Point mutations in a nanobody against a streptococcal DUF4298 protein

The target was a DUF4298 domain-containing protein from an unclassified Streptococcus, possibly a single domain of it.

Target sequence: METIEHIKQMEKTLNQGEKSLSQTLDNLEEIQQNLDHYQTLFAYYQSPEWFEHFALDEQGKLPVDLPRGVLSEDGIYNFLATYVSLADKLKEVSDKMSQKLDELRPKD

Starting nanobody (VHH), numbered sequentially along the chain: QVQLVETGGGLVQPGGSLRLSCTASGFTGPIKMMTWYRQAPGKQRELVAVIQSAFDATNYTDSVRGRFTISRDNTKNMVYLQMNSLKPEDTAVYYCNVNRADSWGQGTQVTVSS

Predicted starting complex, target first:
Amino acid sequence: METIEHIKQMEKTLNQGEKSLSQTLDNLEEIQQNLDHYQTLFAYYQSPEWFEHFALDEQGKLPVDLPRGVLSEDGIYNFLATYVSLADKLKEVSDKMSQKLDELRPKD
Amino acid sequence: QVQLVETGGGLVQPGGSLRLSCTASGFTGPIKMMTWYRQAPGKQRELVAVIQSAFDATNYTDSVRGRFTISRDNTKNMVYLQMNSLKPEDTAVYYCNVNRADSWGQGTQVTVSS
Repeated sequence: METIEHIKQMEKTLNQGEKSLSQTLDNLEEIQQNLDHYQTLFAYYQSPEWFEHFALDEQGKLPVDLPRGVLSEDGIYNFLATYVSLADKLKEVSDKMSQKLDELRPKD
Repeated sequence: QVQLVETGGGLVQPGGSLRLSCTASGFTGPIKMMTWYRQAPGKQRELVAVIQSAFDATNYTDSVRGRFTISRDNTKNMVYLQMNSLKPEDTAVYYCNVNRADSWGQGTQVTVSS
């Protein structure tokens, strides 16, 4: 009974952990493949072209149905904030995972 | 209920300099973008300069590039416009804005004349 419950608990942790870690790896791969695209977006936000596009929007010269969150005061800003927060979190979690693995190393 | 107060305008000769200041209050959340606009007599208000909190990125309309510098003081929620090499065509009422607020200040008059 206790042996079976212990095995069940370990199996549950294995299955939930594998699912969570595998999804995270997939998401990180997507981010890695898109880093150059994000860099281009951030460079655009700082560019004279963004400023010209922003002015057109304020003058009402862009189509009313054009999605234009990139020209808002907060669209790219919020995405950059998320990007920075994720980078910081990844470093924190990576350091903690490495520490946990090191705690498991055999002692003589 | 954003409140915007522009100061620093005045009468100057061509080639002179002025420094405009904008104090913002009554907003919520972080300042993400600060802008200066101007409105000359008989014309529509036009965008002059922007500073974005991200990277402190700045941009300017073509007619002022190299002569005007936008800057900010994060500790005081202030934005500035340093205007050098002023020309008669810079004559206008200057307005600031923060995060594209729905409200406007009274503006500050800049007159460039001999």

All structures and outcomes below were predicted computationally and have not been tested by experiment.

1. The first mutant was Asn99→Arg in the binder's CDR3, where Asn only grazed target Glu73. The mutation was predicted to disfavor binding. Arg reached target Phe54 and Glu73, and binder Lys32 gained a backbone hydrogen bond to Glu73. However, neighboring Arg100 lost its contact with target Phe54 and its salt bridges to target Asp57 and Glu58. The new arginine probably displaced one that was better placed.

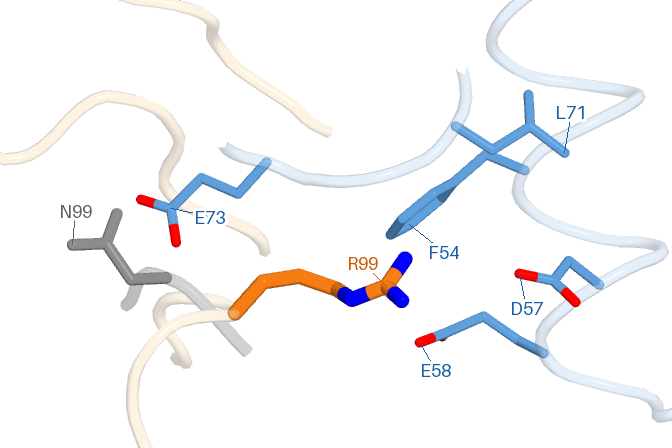
Asn99→Arg near target Phe54, Asp57, Glu58 and Glu73, with the old side chain gray, the new one orange and target residues blue. Each close-up shows one of several predicted models, with close polar atoms joined by dashes; the text follows the consensus of the predictions, so the two can differ.

2. Asn59→Trp replaced a CDR2 residue that hydrogen-bonded to the backbone of target Gln46 and Ser47 and touched Phe51. This form was predicted to perform worse than the incumbent, the best design so far. Trp kept the Phe51 contact but lost the hydrogen bonds, and binder Leu47 came away from Phe51. Extra aromatic surface was apparently a poor trade for a small amide matched to the target's backbone.

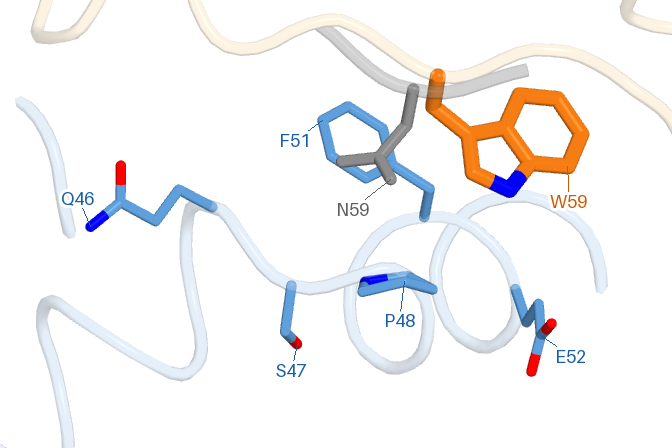
Asn59→Trp beside target Gln46, Ser47 and Phe51.

3. Phe55→Leu changed a CDR2 ring lying against target Gln46 and Leu80. Neither mutant nor incumbent was predicted to be the better binder. Leu reached the same residues, while elsewhere binder Val50 and Gln52 picked up target Trp50 and binder Ala54 lost Tyr45. An aliphatic side chain seemed able to do the ring's job.

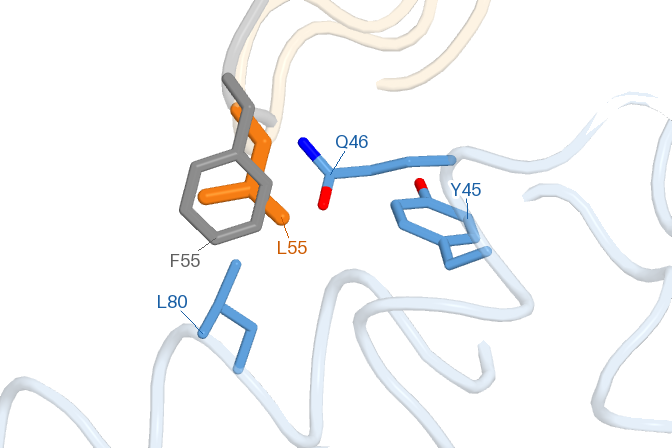
Phe55→Leu beside target Tyr45, Gln46 and Leu80.

4. Phe55→Gly removed the same side chain, which covered target Gln46 and Leu80, altogether. The mutation was predicted to disfavor binding strongly. The nanobody could not be placed reliably on the target, so there were no new contacts to interpret. Since Leu was tolerated, the position likely needed hydrophobic bulk, although glycine may also have loosened the loop.

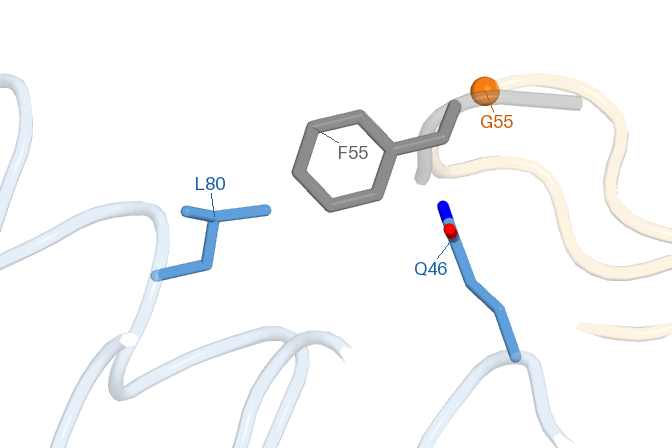
Phe55→Gly with target Gln46 and Leu80.

5. Asn99→Tyr returned to the CDR3 residue at the fringe of target Glu73. This form was predicted to do worse against the target than the incumbent. Tyr made fuller contact with Glu73 and nothing else was lost, so the contacts did not explain the drop. With Arg also faring worse, large side chains seemed poorly suited here.

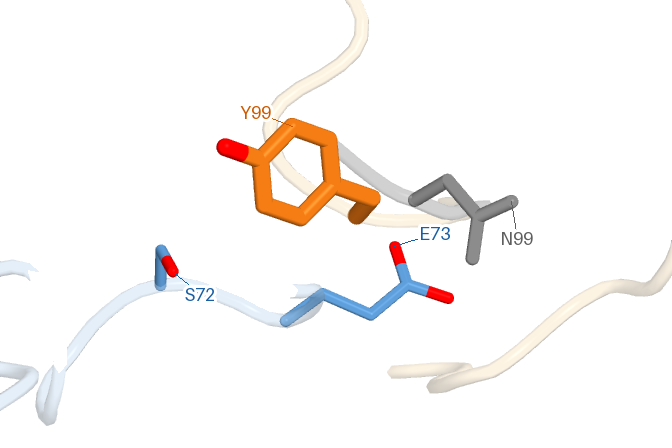
Asn99→Tyr near target Ser72 and Glu73.

6. Ala54→Phe enlarged a CDR2 residue whose methyl group touched target Tyr45. Of the two designs, the mutant was predicted to bind better, and it became the incumbent. The ring gave up Tyr45 and settled against Tyr77, Leu80, Ala81 and Val84, which line one face of a target helix. It probably buried a hydrophobic patch that Ala was too short to cover.

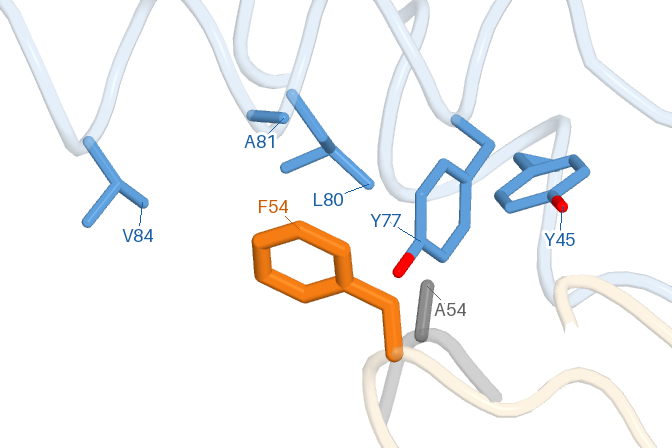
Ala54→Phe among target Tyr45, Tyr77, Leu80, Ala81 and Val84.

7. Gln52→Trp replaced a CDR2 residue that rested on target Tyr45 and hydrogen-bonded to its backbone. The mutation was predicted to disfavor binding. Trp touched target Tyr45 and Trp50 but lacked that hydrogen bond. Although binder Asn59 gained a bond to the Tyr45 backbone, binder Lys32 lost its hold on target Asp74 and Asn78, and binder Leu47 left Ala55. Such scattered changes suggested that the bulky indole shifted the whole fit.

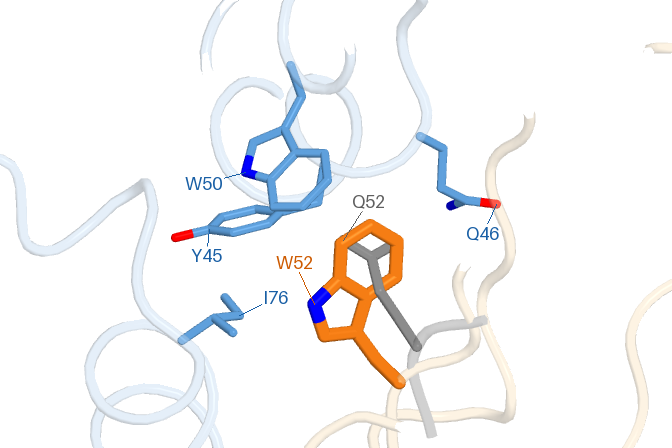
Gln52→Trp near target Tyr45, Gln46 and Trp50.

8. Met33→Asn altered a CDR1 residue in contact with target Phe54 and Glu73. The Asn form was predicted to perform far worse than the incumbent, and no dependable binding arrangement emerged. Met is long, flexible and nonpolar, which suits an aromatic neighbor. A short polar amide presumably could not fill the same space.

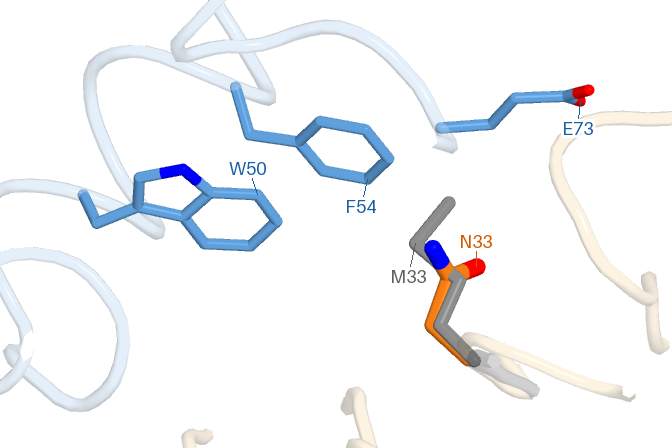
Met33→Asn with target Trp50, Phe54 and Glu73.

9. Lys32→Glu reversed a charge in CDR1. In the incumbent, Lys lay against target Asp74 and Tyr77, with a salt bridge to Asp74 and a hydrogen bond to Asn78. Neither design came out ahead in predicted binding. Glu still touched Asp74 and Tyr77, but lost both polar interactions and put like charges close together. The salt bridge apparently contributed little, perhaps because water screened it.

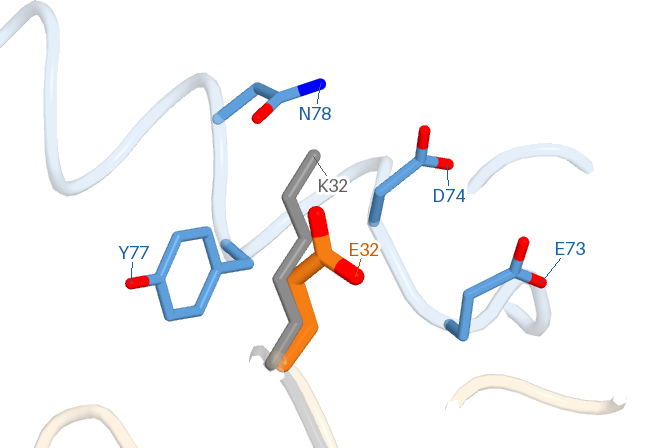
Lys32→Glu beside target Asp74, Tyr77 and Asn78.

10. Lys32→Arg kept the positive charge on the residue facing target Asp74, Tyr77 and Asn78. Its predicted influence on binding was neutral, so Lys stayed. Arg remained against Asp74 and Tyr77, moved the salt bridge to target Glu73 and dropped the bond to Asn78. The exact polar partner did not seem to matter.

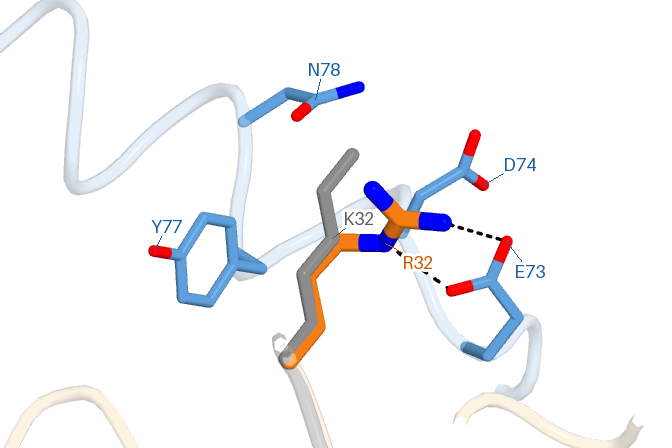
Lys32→Arg beside target Glu73, Asp74, Tyr77 and Asn78.

11. Ser53→Thr added a methyl group to a CDR2 residue that only brushed target Tyr77. This form was predicted to outperform the incumbent and took its place, with Ala54→Phe retained. Thr itself still hardly met Tyr77, but binder Gln52 gained contact with target Trp50, and framework Thr61 with target Phe51. The benefit was probably indirect, with the β-branched side chain steadying the loop.

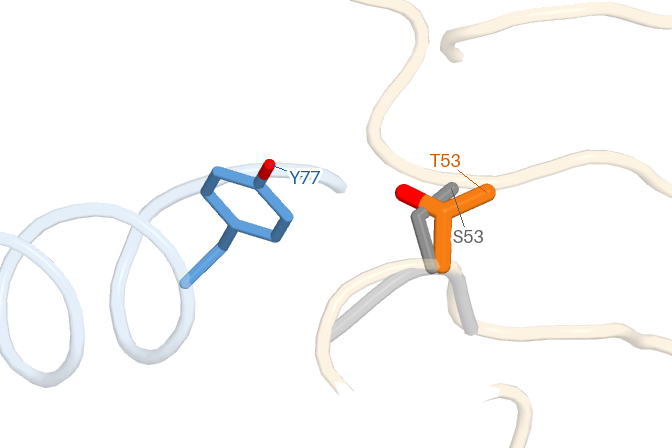
Ser53→Thr near target Tyr77.

12. Ala57→Leu enlarged a CDR2 residue sitting against target Gln46. The incumbent was predicted to be the better binder of the pair. Leu added target Tyr45, and binder Met33 and Asn99 gained contacts too. However, binder Asn59 lost its hydrogen bond to the Gln46 backbone, Lys32 its salt bridge to Asp74, and Arg100 a contact with Glu73. The hydrophobic bulk may have nudged its neighbors out of position.

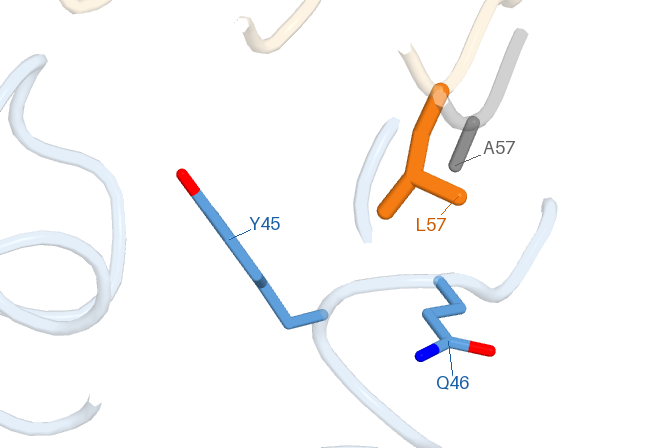
Ala57→Leu beside target Tyr45 and Gln46.

13. Phe54→Val shrank the binder's CDR2 side chain that covered target Tyr77, Leu80, Ala81 and Val84. The mutation was predicted to disfavor binding strongly. Val touched Tyr45, Tyr77 and Leu80 but fell short of Ala81 and Val84, and the salt bridge from binder Lys32 also disappeared. As with the original Ala, being nonpolar was apparently not enough without the reach.

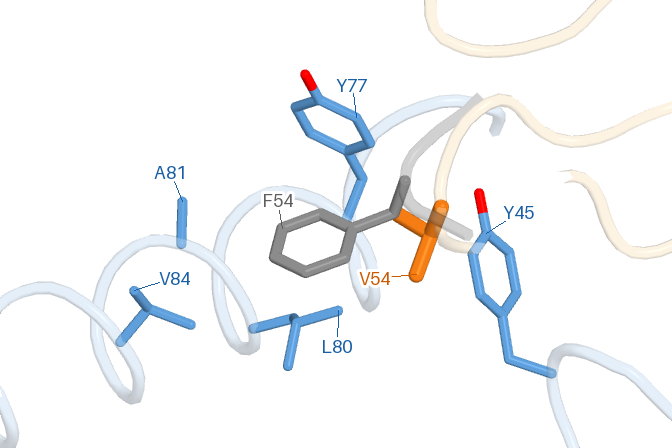
Phe54→Val among target Tyr45, Tyr77, Leu80, Ala81 and Val84.

14. Lys32→Tyr put a neutral ring in place of the CDR1 lysine that engaged target Asp74, Tyr77 and Asn78. This form was predicted to perform on a par with the incumbent and was not kept. Tyr lay against Glu73, Asp74 and Tyr77 without the salt bridge or hydrogen bond. Every residue tried here touched Asp74 and Tyr77, suggesting that covering them mattered more than charge.

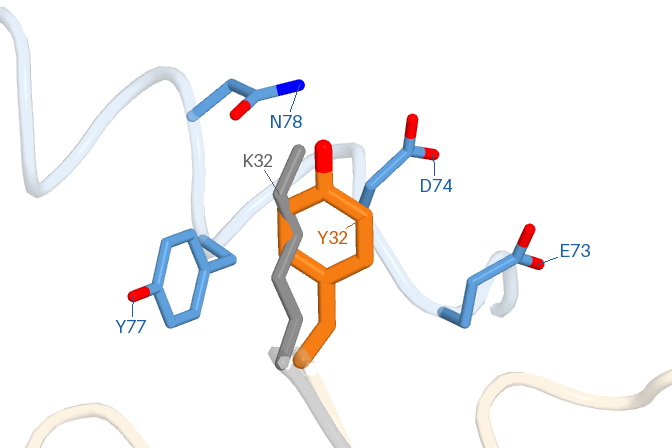
Lys32→Tyr beside target Glu73, Asp74, Tyr77 and Asn78.

15. Asn59→Val swapped the CDR2 amide bonded to the backbone of target Gln46 and Ser47 for a nonpolar group of similar size. Between the two designs, predicted binding favored the incumbent. Val touched Ser47 and Phe51 but could not form the hydrogen bonds, and the salt bridge from binder Lys32 was lost as well. Small Val and large Trp both fared worse, pointing to the missing hydrogen bonds as the likely common cause.

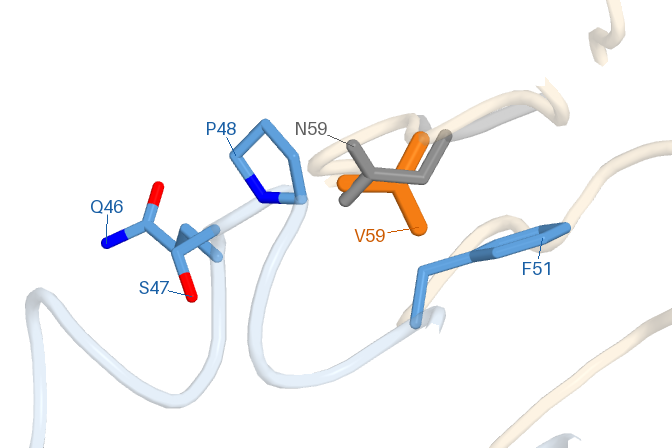
Asn59→Val beside target Gln46, Ser47 and Phe51.

16. Phe55→Tyr added a hydroxyl to the CDR2 ring, which by now rested only on target Leu80. The mutation was predicted to have a neutral influence on binding, and Phe stayed. Tyr kept the Leu80 contact and made no new hydrogen bond, while binder Gln52 slipped off target Trp50. As with Leu, preserving a sizeable hydrophobic surface seemed sufficient.

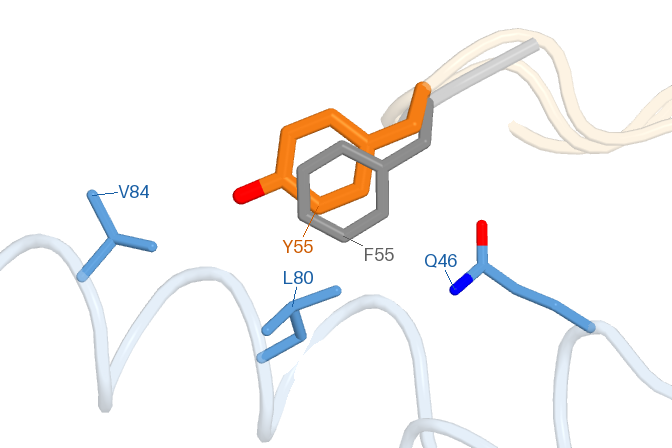
Phe55→Tyr near target Gln46, Leu80 and Val84.

17. Phe54→Glu placed a charge at the binder position facing target Tyr77, Leu80, Ala81 and Val84. The Glu form was predicted to perform far worse than the incumbent. It retained Tyr77 and Leu80 but, like Val, missed Ala81 and Val84. Besides covering less of the patch, it probably paid to shed water from its carboxylate against a nonpolar surface.

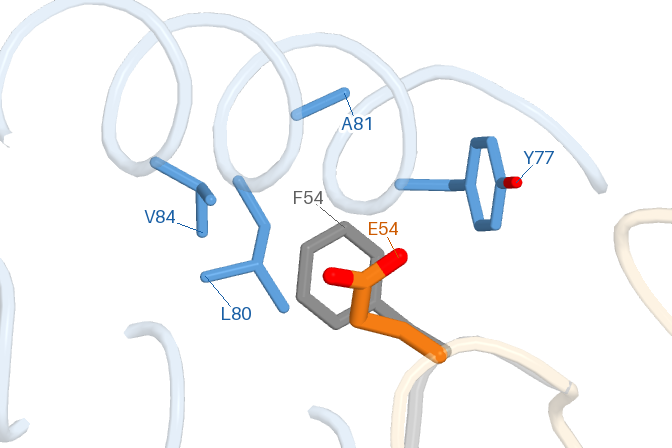
Phe54→Glu among target Tyr77, Leu80, Ala81 and Val84.

18. Thr53→Ala stripped the hydroxyl and branch from the CDR2 residue at the edge of target Tyr77. Of the two, the incumbent was the better predicted binder. Ala was just as marginal a neighbor of Tyr77, but binder Thr61 lost the contact with target Phe51 that had arrived with Thr53. This fitted the idea that Thr supported the loop better than Ser or Ala.

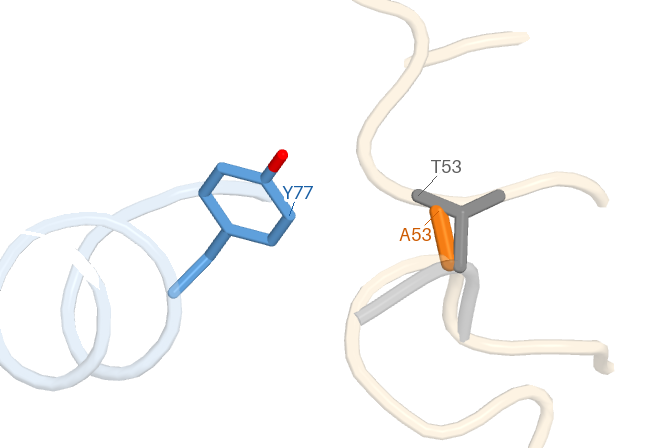
Thr53→Ala near target Tyr77.

19. Ala57→Asp introduced an acid at the binder's CDR2 position next to target Gln46. Its predicted effect on binding was neutral, so Ala was retained. Asp kept the contact and added a hydrogen bond to Gln46, whose benefit may have been offset by the cost of desolvation. Unlike Leu, it left the surrounding interactions intact.

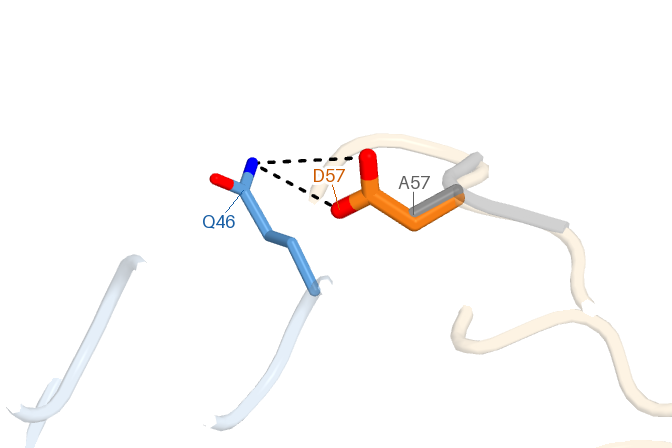
Ala57→Asp beside target Gln46.

The best design overall carried Ala54→Phe and Ser53→Thr. It was predicted to bind far better than the starting nanobody, though confidence in its modelled interface was only moderate.

Final sequence: QVQLVETGGGLVQPGGSLRLSCTASGFTGPIKMMTWYRQAPGKQRELVAVIQTFFDATNYTDSVRGRFTISRDNTKNMVYLQMNSLKPEDTAVYYCNVNRADSWGQGTQVTVSS

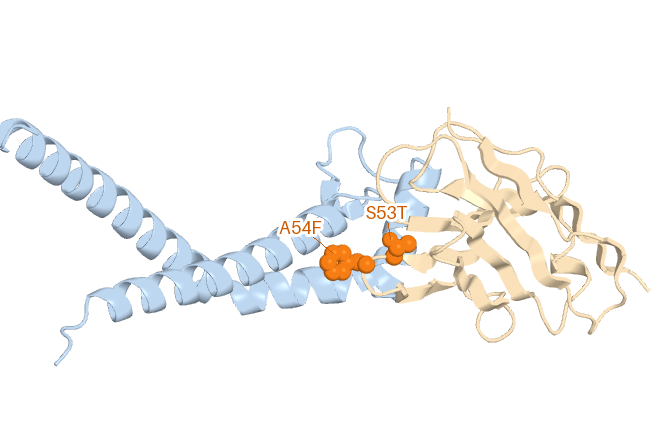
The final complex, with the target pale blue, the binder pale orange and the side chains that differ from the start as orange spheres.

For this target, the predictions favored a large hydrophobic ring at binder position 54, spanning target Tyr77, Leu80, Ala81 and Val84. Beside it, they favored a bulky hydrophobic residue at 55 (Phe, Leu or Tyr) over target Leu80, and Thr at 53, probably to support the loop. They also favored keeping binder Met33 against target Phe54, and the amides of binder Gln52 and Asn59 bonded to the target backbone from Tyr45 to Ser47.

Binder position 32 accepted Lys, Arg, Glu or Tyr, and 57 accepted Ala or Asp. Binder Arg100 paired with target Asp57 and Glu58, Tyr37 bonded to Glu58, and Leu47, Val50 and Thr61 gathered around Phe51. None of those was mutated, so their importance could only be inferred.

The predictions argued against small or charged residues at binder position 54, Gly at 55, Ala at 53, a short polar residue at 33, and loss of the amides at 52 and 59. They also disfavored Leu at 57 and large side chains at 99, where added contact came with weaker predicted binding.